Side-chain swaps in a minibinder against a GyrI-like protein

Our target is a GyrI-like domain-containing protein from Actinomycetes, and the sequence here may be just one domain of it. Its site is built from helices, strands and loops, with aromatic and aliphatic side chains lying among charged ones.

Target sequence: MPQIIELPERPYVGVRRTITMTTFGLVADRIGEIIGWLAERGVPIAGAPFLRYESIDLAADRLVVQAGVPVPEPVEAEGDLFAATLPAGRYATVTHHGHPDELRHVIESLLKWGAEQGLEWDMTEKDGAEHWGCRLELFQTDPRVEPDPHNWDTDLQFRLA

Starting binder, 63 residues: QLYKVSPKILSALRKLFPAKHFDYFLNLFQKFAEKNKDKGYSEDELVENFYNLAAWSLQFYYR

The two are predicted to dock like this:
Amino acid sequence: MPQIIELPERPYVGVRRTITMTTFGLVADRIGEIIGWLAERGVPIAGAPFLRYESIDLAADRLVVQAGVPVPEPVEAEGDLFAATLPAGRYATVTHHGHPDELRHVIESLLKWGAEQGLEWDMTEKDGAEHWGCRLELFQTDPRVEPDPHNWDTDLQFRLA
Amino acid sequence: QLYKVSPKILSALRKLFPAKHFDYFLNLFQKFAEKNKDKGYSEDELVENFYNLAAWSLQFYYR
Repeated sequence: MPQIIELPERPYVGVRRTITMTTFGLVADRIGEIIGWLAERGVPIAGAPFLRYESIDLAADRLVVQAGVPVPEPVEAEGDLFAATLPAGRYATVTHHGHPDELRHVIESLLKWGAEQGLEWDMTEKDGAEHWGCRLELFQTDPRVEPDPHNWDTDLQFRLA
Repeated sequence: QLYKVSPKILSALRKLFPAKHFDYFLNLFQKFAEKNKDKGYSEDELVENFYNLAAWSLQFYYR
């Protein structure tokens, strides 16, 4: 069931790419690289890896998306990796327990629920594209520990205005 | 140029990655293995280290 929660600023290391609906691998395949990069430096992760959607332009088939790995404290990053923080604020949240092919419907349901509650998303529309302050998909299940995707937990966290 | 994948590695990769996208992950493994060829990894370690890196992206290849 969707909830509204208050979350603090959360530091992370990320990478940003402009992708299409068929090239998520350009950013998603970097999650393991970031985890490994942190491990080499003795930096523990502080939570689930995630995707952060900055902009969504479905008509142009263009999305600006980050892959991110939370850390306990800010770290100095290198190359195309960067250090940033997820903004503090109110978030509409829901946990999906199940196969990733269901996630589109879960997203649609959360957006519909927000509208029904009279909520405003931290999002602005410009030139046919949505620009989100913080729209997250968090991968709570380690696929190495639980290989059956029907048992995975994926959290959505969409920041409110 | 490309890392030569043994039958043991091939069998292990087939168990870990979805059949629909197997050729993609095999290619990605070969690139990973080539980059790490001088690190002295056994075949089991090479597969394990690759899976640790690649498993997190499975979310998107099951969609």

Every structure and outcome we discuss is a computed prediction, and none is an experimental measurement.

The binder lays its third helix across the site, meeting a target helix around Asp29, a strand bearing Phe139 and a loop around Pro143. Each candidate makes one or more swaps in the running best and is compared with it. At first, that is the starting binder.

Is Asn52Asp an upgrade?

Prediction: No, more of a sidegrade. Asn52, on the binder's third helix, rests against the target's Arg144, and aspartate turns that contact into a salt bridge. The charge pair may only repay the cost of taking both groups away from water. We keep asparagine.

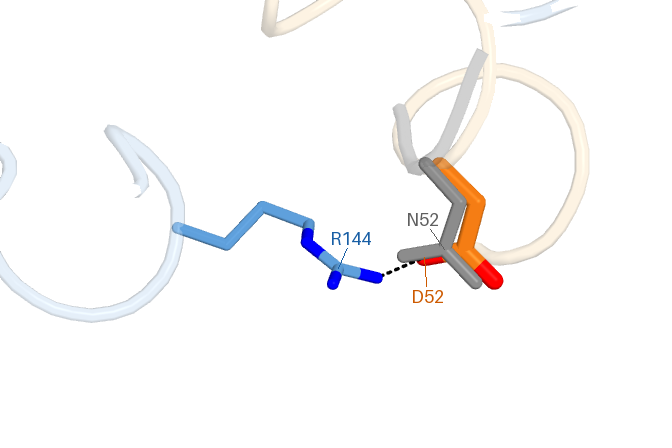
Asn52Asp beside the target's Arg144, with the old side chain gray, the new one orange and the target residue blue. Throughout, dashed lines are the polar contacts of just the one model drawn; the description keeps to bonds found in a majority of the models.

Does Trp56Leu make this a weaker binder of the target?

Prediction: Yes, far weaker. The binder's Trp56 reaches from the third helix to the target's Ile31, Ile35, Pro49 and the loop from Thr141 to Pro143. With leucine, the binder cannot be placed reliably. A smaller side chain probably cannot span these surfaces as the broad indole ring does.

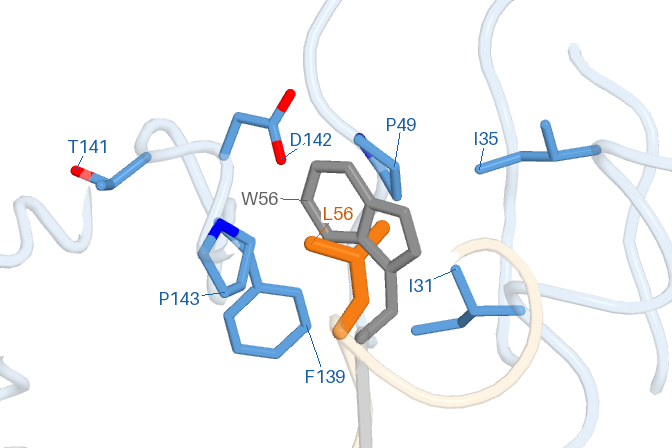
Trp56Leu among target residues including Ile31, Ile35, Pro49 and Pro143.

Does the Ser57Asn variant represent an improvement in binding?

Prediction: No, a regression. Next along the binder's helix, Ser57 lies against the target's Asp29 and hydrogen-bonds to it. Asparagine can also donate hydrogen bonds, but it may be too long for so close an approach. The resulting complex is too uncertain to check this, and serine stays.

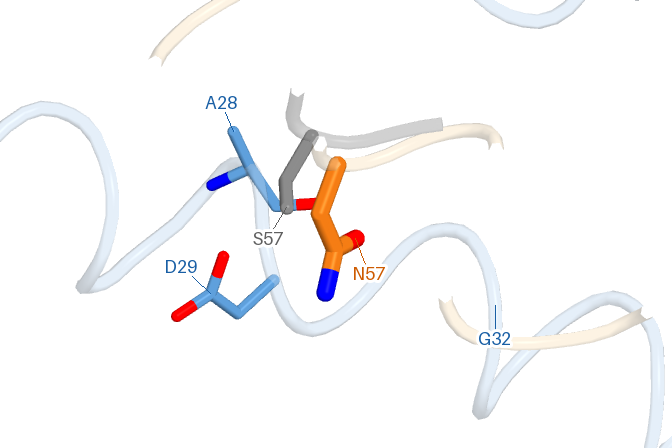
Ser57Asn with the target's Ala28, Asp29 and Gly32.

Would you call Gln59Arg together with Arg63Pro a gain or a loss for binding?

Prediction: Seemingly a loss. On the third helix, Arg59 keeps glutamine's contacts with the target's Phe139 and Trp152, adding Pro100 and a hydrogen bond to Thr154. At the binder's tip, however, Arg63 lies against the target's Pro100 and forms a salt bridge with Glu137, whereas proline only grazes Asp101. The binder's Tyr62 also loses the target's Pro100. The missing bridge is a plausible cause, but we cannot separate the swaps.

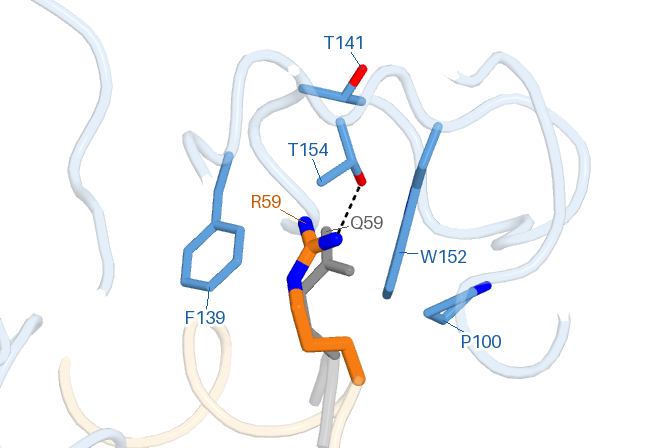
Gln59Arg with target residues including Pro100, Phe139, Trp152 and Thr154.

Is Trp56Thr an upgrade?

Prediction: No, a downgrade. Small, polar threonine replaces the ring lying between the target's Ile31, Ile35 and Pro143, and no dependable arrangement emerges. The setback is milder than with leucine, for reasons the contacts do not reveal, but both results suggest a need for a large, flat side chain. The starting binder remains the running best.

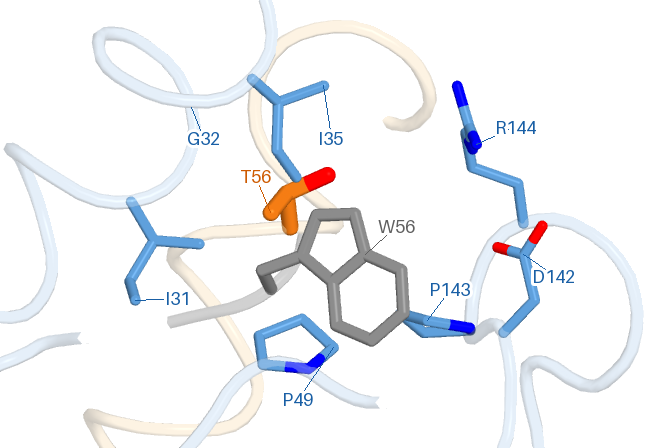
Trp56Thr among target residues including Ile31, Ile35, Pro49 and Pro143.

Does Leu28Lys weaken binding?

Prediction: No, it strengthens it. Leu28, on the binder's second helix, hardly reaches the target's Asp29, while lysine forms a salt bridge with it. A long, positively charged side chain is a natural partner for this carboxylate, which probably explains the gain. We carry Lys28 forward.

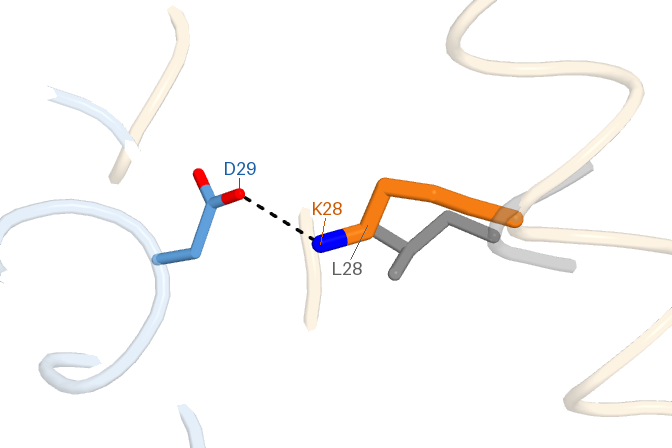
Leu28Lys beside the target's Asp29.

Does the variant with Phe60Trp and Tyr62Trp represent an improvement?

Prediction: Yes, an improvement. Both positions are on the third helix. Trp62 meets the same target residues as tyrosine: His99, Pro100, Pro149 and Trp152. Trp60 keeps the target's Phe24 but gives up phenylalanine's contacts with Ala28, Leu51 and Phe139. Elsewhere, the binder's Tyr61 settles against the target's Asp29, while the binder's Leu53 loses its contacts. These shifts do not readily explain the gain, and this candidate alone credits neither swap. Both enter the running best.

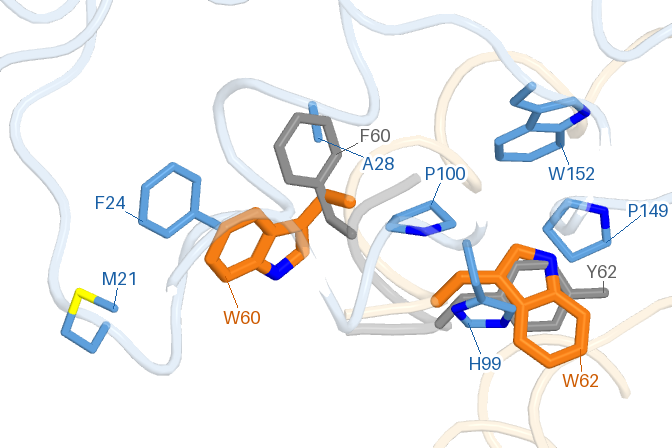
Phe60Trp and Tyr62Trp with target residues including Phe24, Ala28, His99, Pro100 and Trp152.

In your view, is the reversal Trp62Tyr a gain or a loss?

Prediction: Seemingly neither; a wash. Either ring covers the target's His99, Pro100, Pro149 and Trp152. Because this candidate retains the binder's Trp60 and holds level, the preceding gain probably owes more to position 60. The running best keeps Trp62.

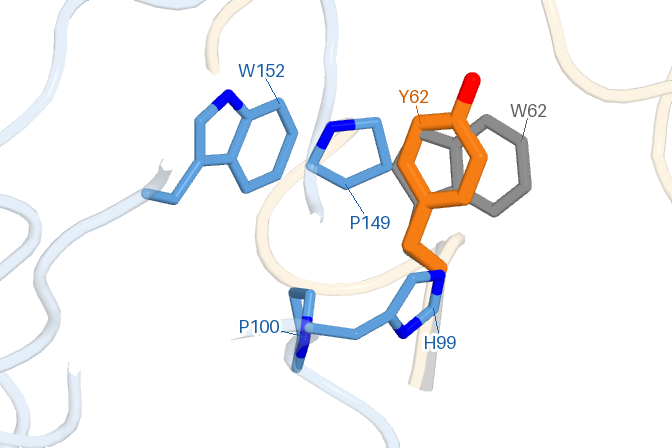
Trp62Tyr against the target's His99, Pro100, Pro149 and Trp152.

Is Asn52Gln with Arg63Lys an upgrade?

Prediction: No, a large downgrade. The binder's Gln52 still leans on the target's Arg144, and Lys63 retains both the contact with the target's Pro100 and the salt bridge to Glu137. The contacts therefore leave the loss unexplained. Arginine's flat guanidinium group may offer a hydrogen-bonding geometry that lysine cannot match, but the swap at 52 could also contribute. We take neither.

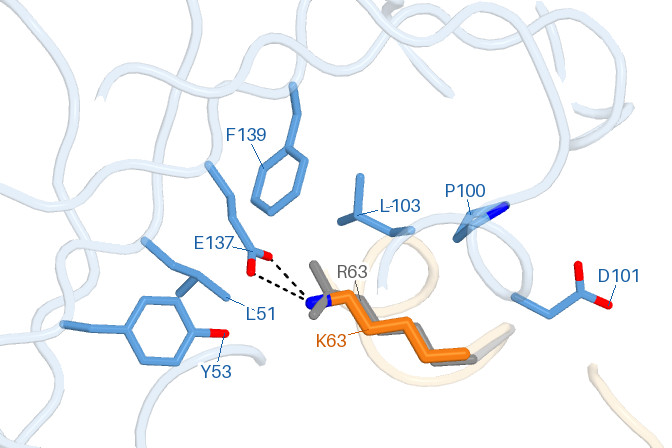
Arg63Lys with target residues including Pro100, Leu103 and Glu137.

Do Tyr24Leu and Arg63Leu together make this a weaker binder?

Prediction: Yes, much weaker. Tyr24, on the binder's second helix, hydrogen-bonds to the target's Asp29, while the binder's Arg63 pairs with the target's Glu137. Leucine can do neither job, and the candidate has no trustworthy position on the target. Depriving both acids of a partner is a likely cause, though we cannot divide the blame.

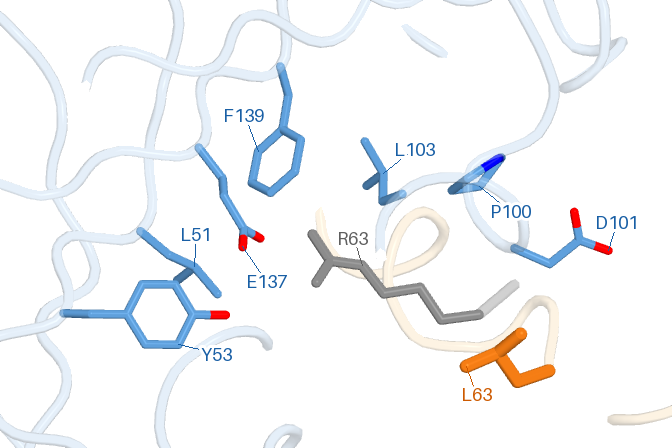
Arg63Leu near target residues including Pro100, Glu137 and Phe139.

Does Trp60Ile represent an improvement in binding?

Prediction: No; binding is neither better nor worse. Isoleucine keeps the contact with the target's Phe24 and adds Ala28. This nonpolar patch appears to accept a branched aliphatic side chain as readily as tryptophan, so sheer size is unlikely to explain the earlier gain. Trp60 stays.

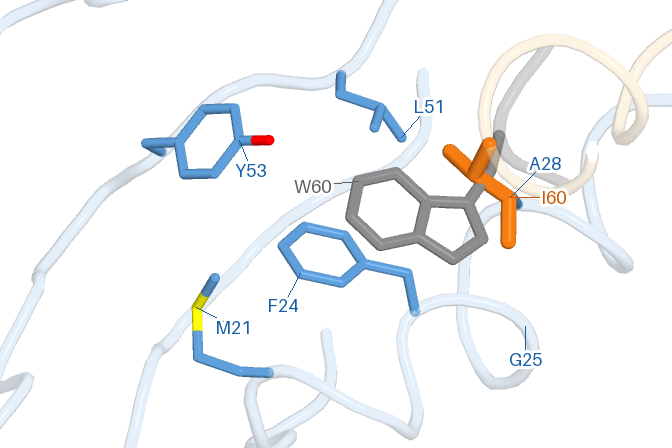
Trp60Ile with target residues including Met21, Phe24 and Ala28.

Would you judge Arg63Tyr a gain or a loss?

Prediction: Seemingly a loss, and a large one. Tyrosine has no positive charge to pair with the target's Glu137, and the binder's placement becomes too uncertain to read new contacts. Here the binder's last residue changes alone, giving us direct evidence that arginine matters, probably through its salt bridge and its fit against the target's Pro100.

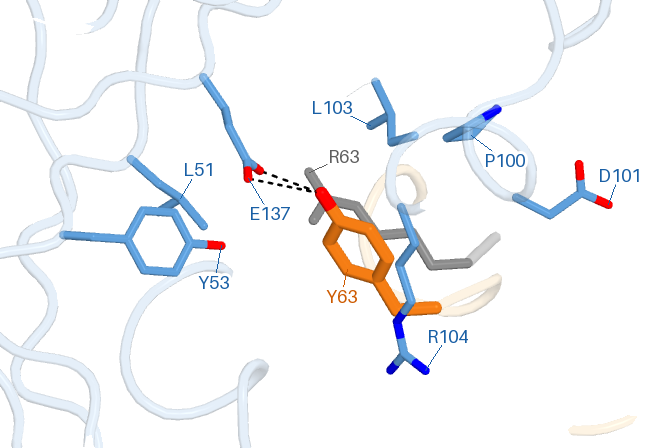
Arg63Tyr with target residues including Pro100, Leu103, Arg104 and Glu137.

Is Gln59His an upgrade?

Prediction: Yes, an upgrade. Histidine preserves glutamine's contacts with the target's Phe139 and Trp152, adds Thr141 and Pro143, and hydrogen-bonds to the backbone of Thr141. A compact ring with polar nitrogens seems well suited to a spot where aromatic side chains adjoin accessible backbone. His59 joins the running best.

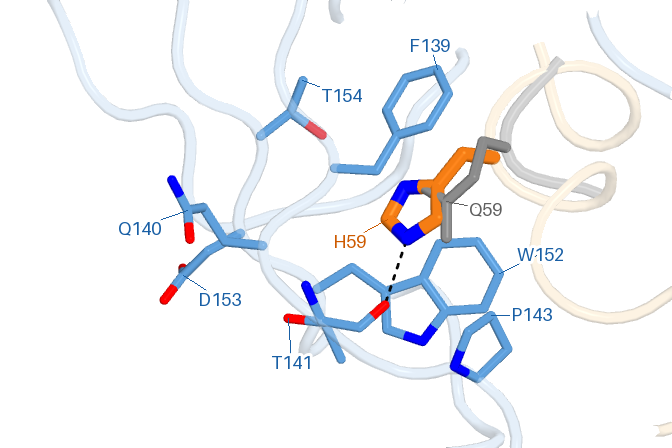
Gln59His with target residues including Phe139, Thr141, Pro143 and Trp152.

Does Asn52Tyr make this a weaker binder?

Prediction: Yes, weaker. Tyrosine rests against the target's Arg144 just as asparagine does, so the contacts offer no explanation. Since aspartate is tolerated here and glutamine appears in a losing pair, the position may prefer short side chains. We keep Asn52.

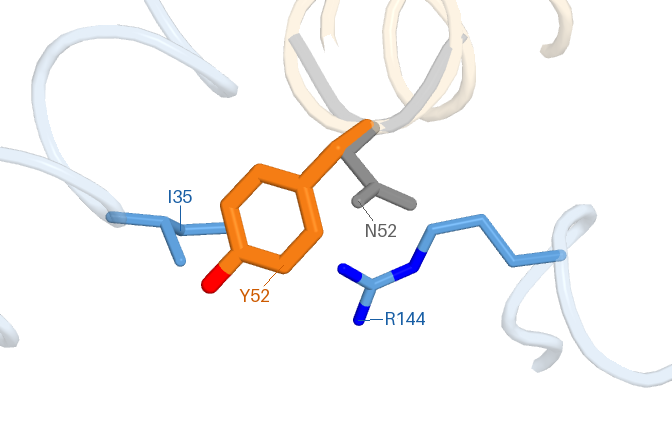
Asn52Tyr with the target's Ile35 and Arg144.

Does His59Ile with Arg63Met represent an improvement?

Prediction: No, a severe regression. The binder's Ile59 still meets the target's Phe139, Pro143 and Trp152 and adds Pro100, but loses the hydrogen bond to Thr141. Met63 keeps arginine's current contacts with the target's Pro100 and Leu103, but loses the bridge to Glu137. The binder's Tyr61 also lets go of the target's Asp29. With so much nonpolar contact preserved, the lost polar interactions are the likely cause, though their separate shares are unknown.

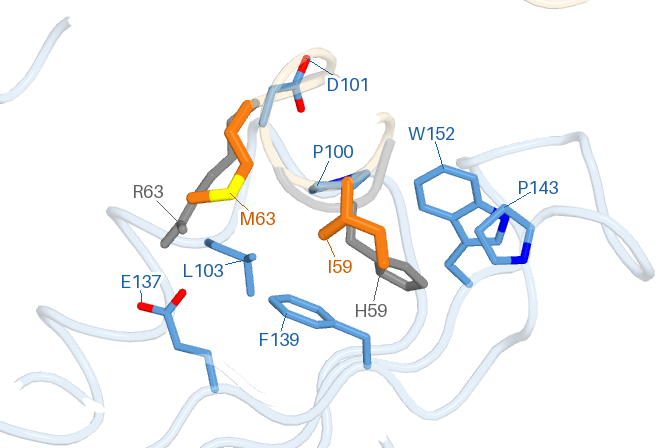
His59Ile and Arg63Met with target residues including Pro100, Leu103, Glu137, Phe139 and Trp152.

Would you say Leu53Lys is a gain or a loss?

Prediction: Seemingly neither. On the binder's third helix, Leu53 lies against the target's Gly32 and Glu33. Lysine only brushes Gly32 and forms no salt bridge with Glu33, so a nearby opposite charge does not guarantee a pairing. Leucine stays, although its contacts appear to matter little.

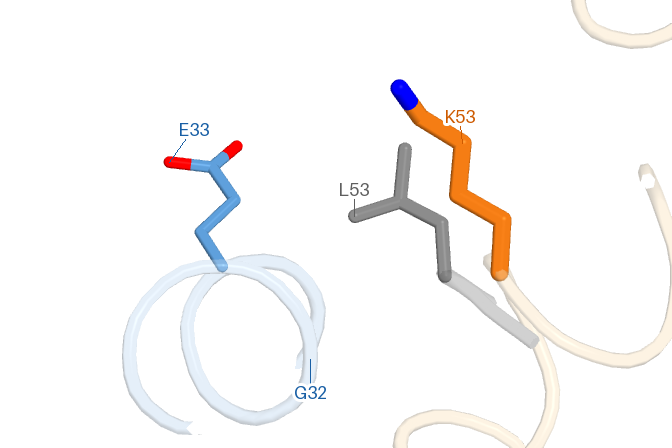
Leu53Lys beside the target's Gly32 and Glu33.

The best design overall is the Gln59His candidate, which also carries Leu28Lys, Phe60Trp and Tyr62Trp. It is predicted to bind far better than the starting binder, and its interface is modelled with confidence.

Final sequence: QLYKVSPKILSALRKLFPAKHFDYFLNKFQKFAEKNKDKGYSEDELVENFYNLAAWSLHWYWR

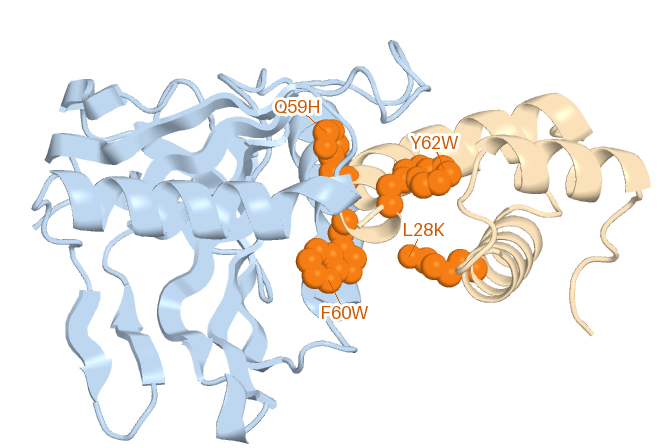
The whole final complex, with the target pale blue, the binder pale orange and the side chains that differ from the start as orange spheres.

So what does this target want from a binder? The predictions favor a helix anchored by tryptophan at 56, between the target's Ile31, Ile35 and Pro143, and followed by arginine at 63, paired with the target's Glu137. They favor histidine at 59, which combines ring packing with a hydrogen bond to the target's backbone. Around the target's Asp29, the preferred design supplies lysine at 28 and hydrogen-bonding tyrosines at 24 and 61, with a small serine nearby at 57.

The predictions leave more freedom at other binder positions: tryptophan or isoleucine at 60, tryptophan or tyrosine at 62, leucine or lysine at 53, and asparagine or aspartate at 52. They argue against shrinking Trp56, putting asparagine at 57 or tyrosine at 52, and replacing Arg63. Every candidate lacking that arginine is predicted to bind worse, including the paired swap that keeps its charge.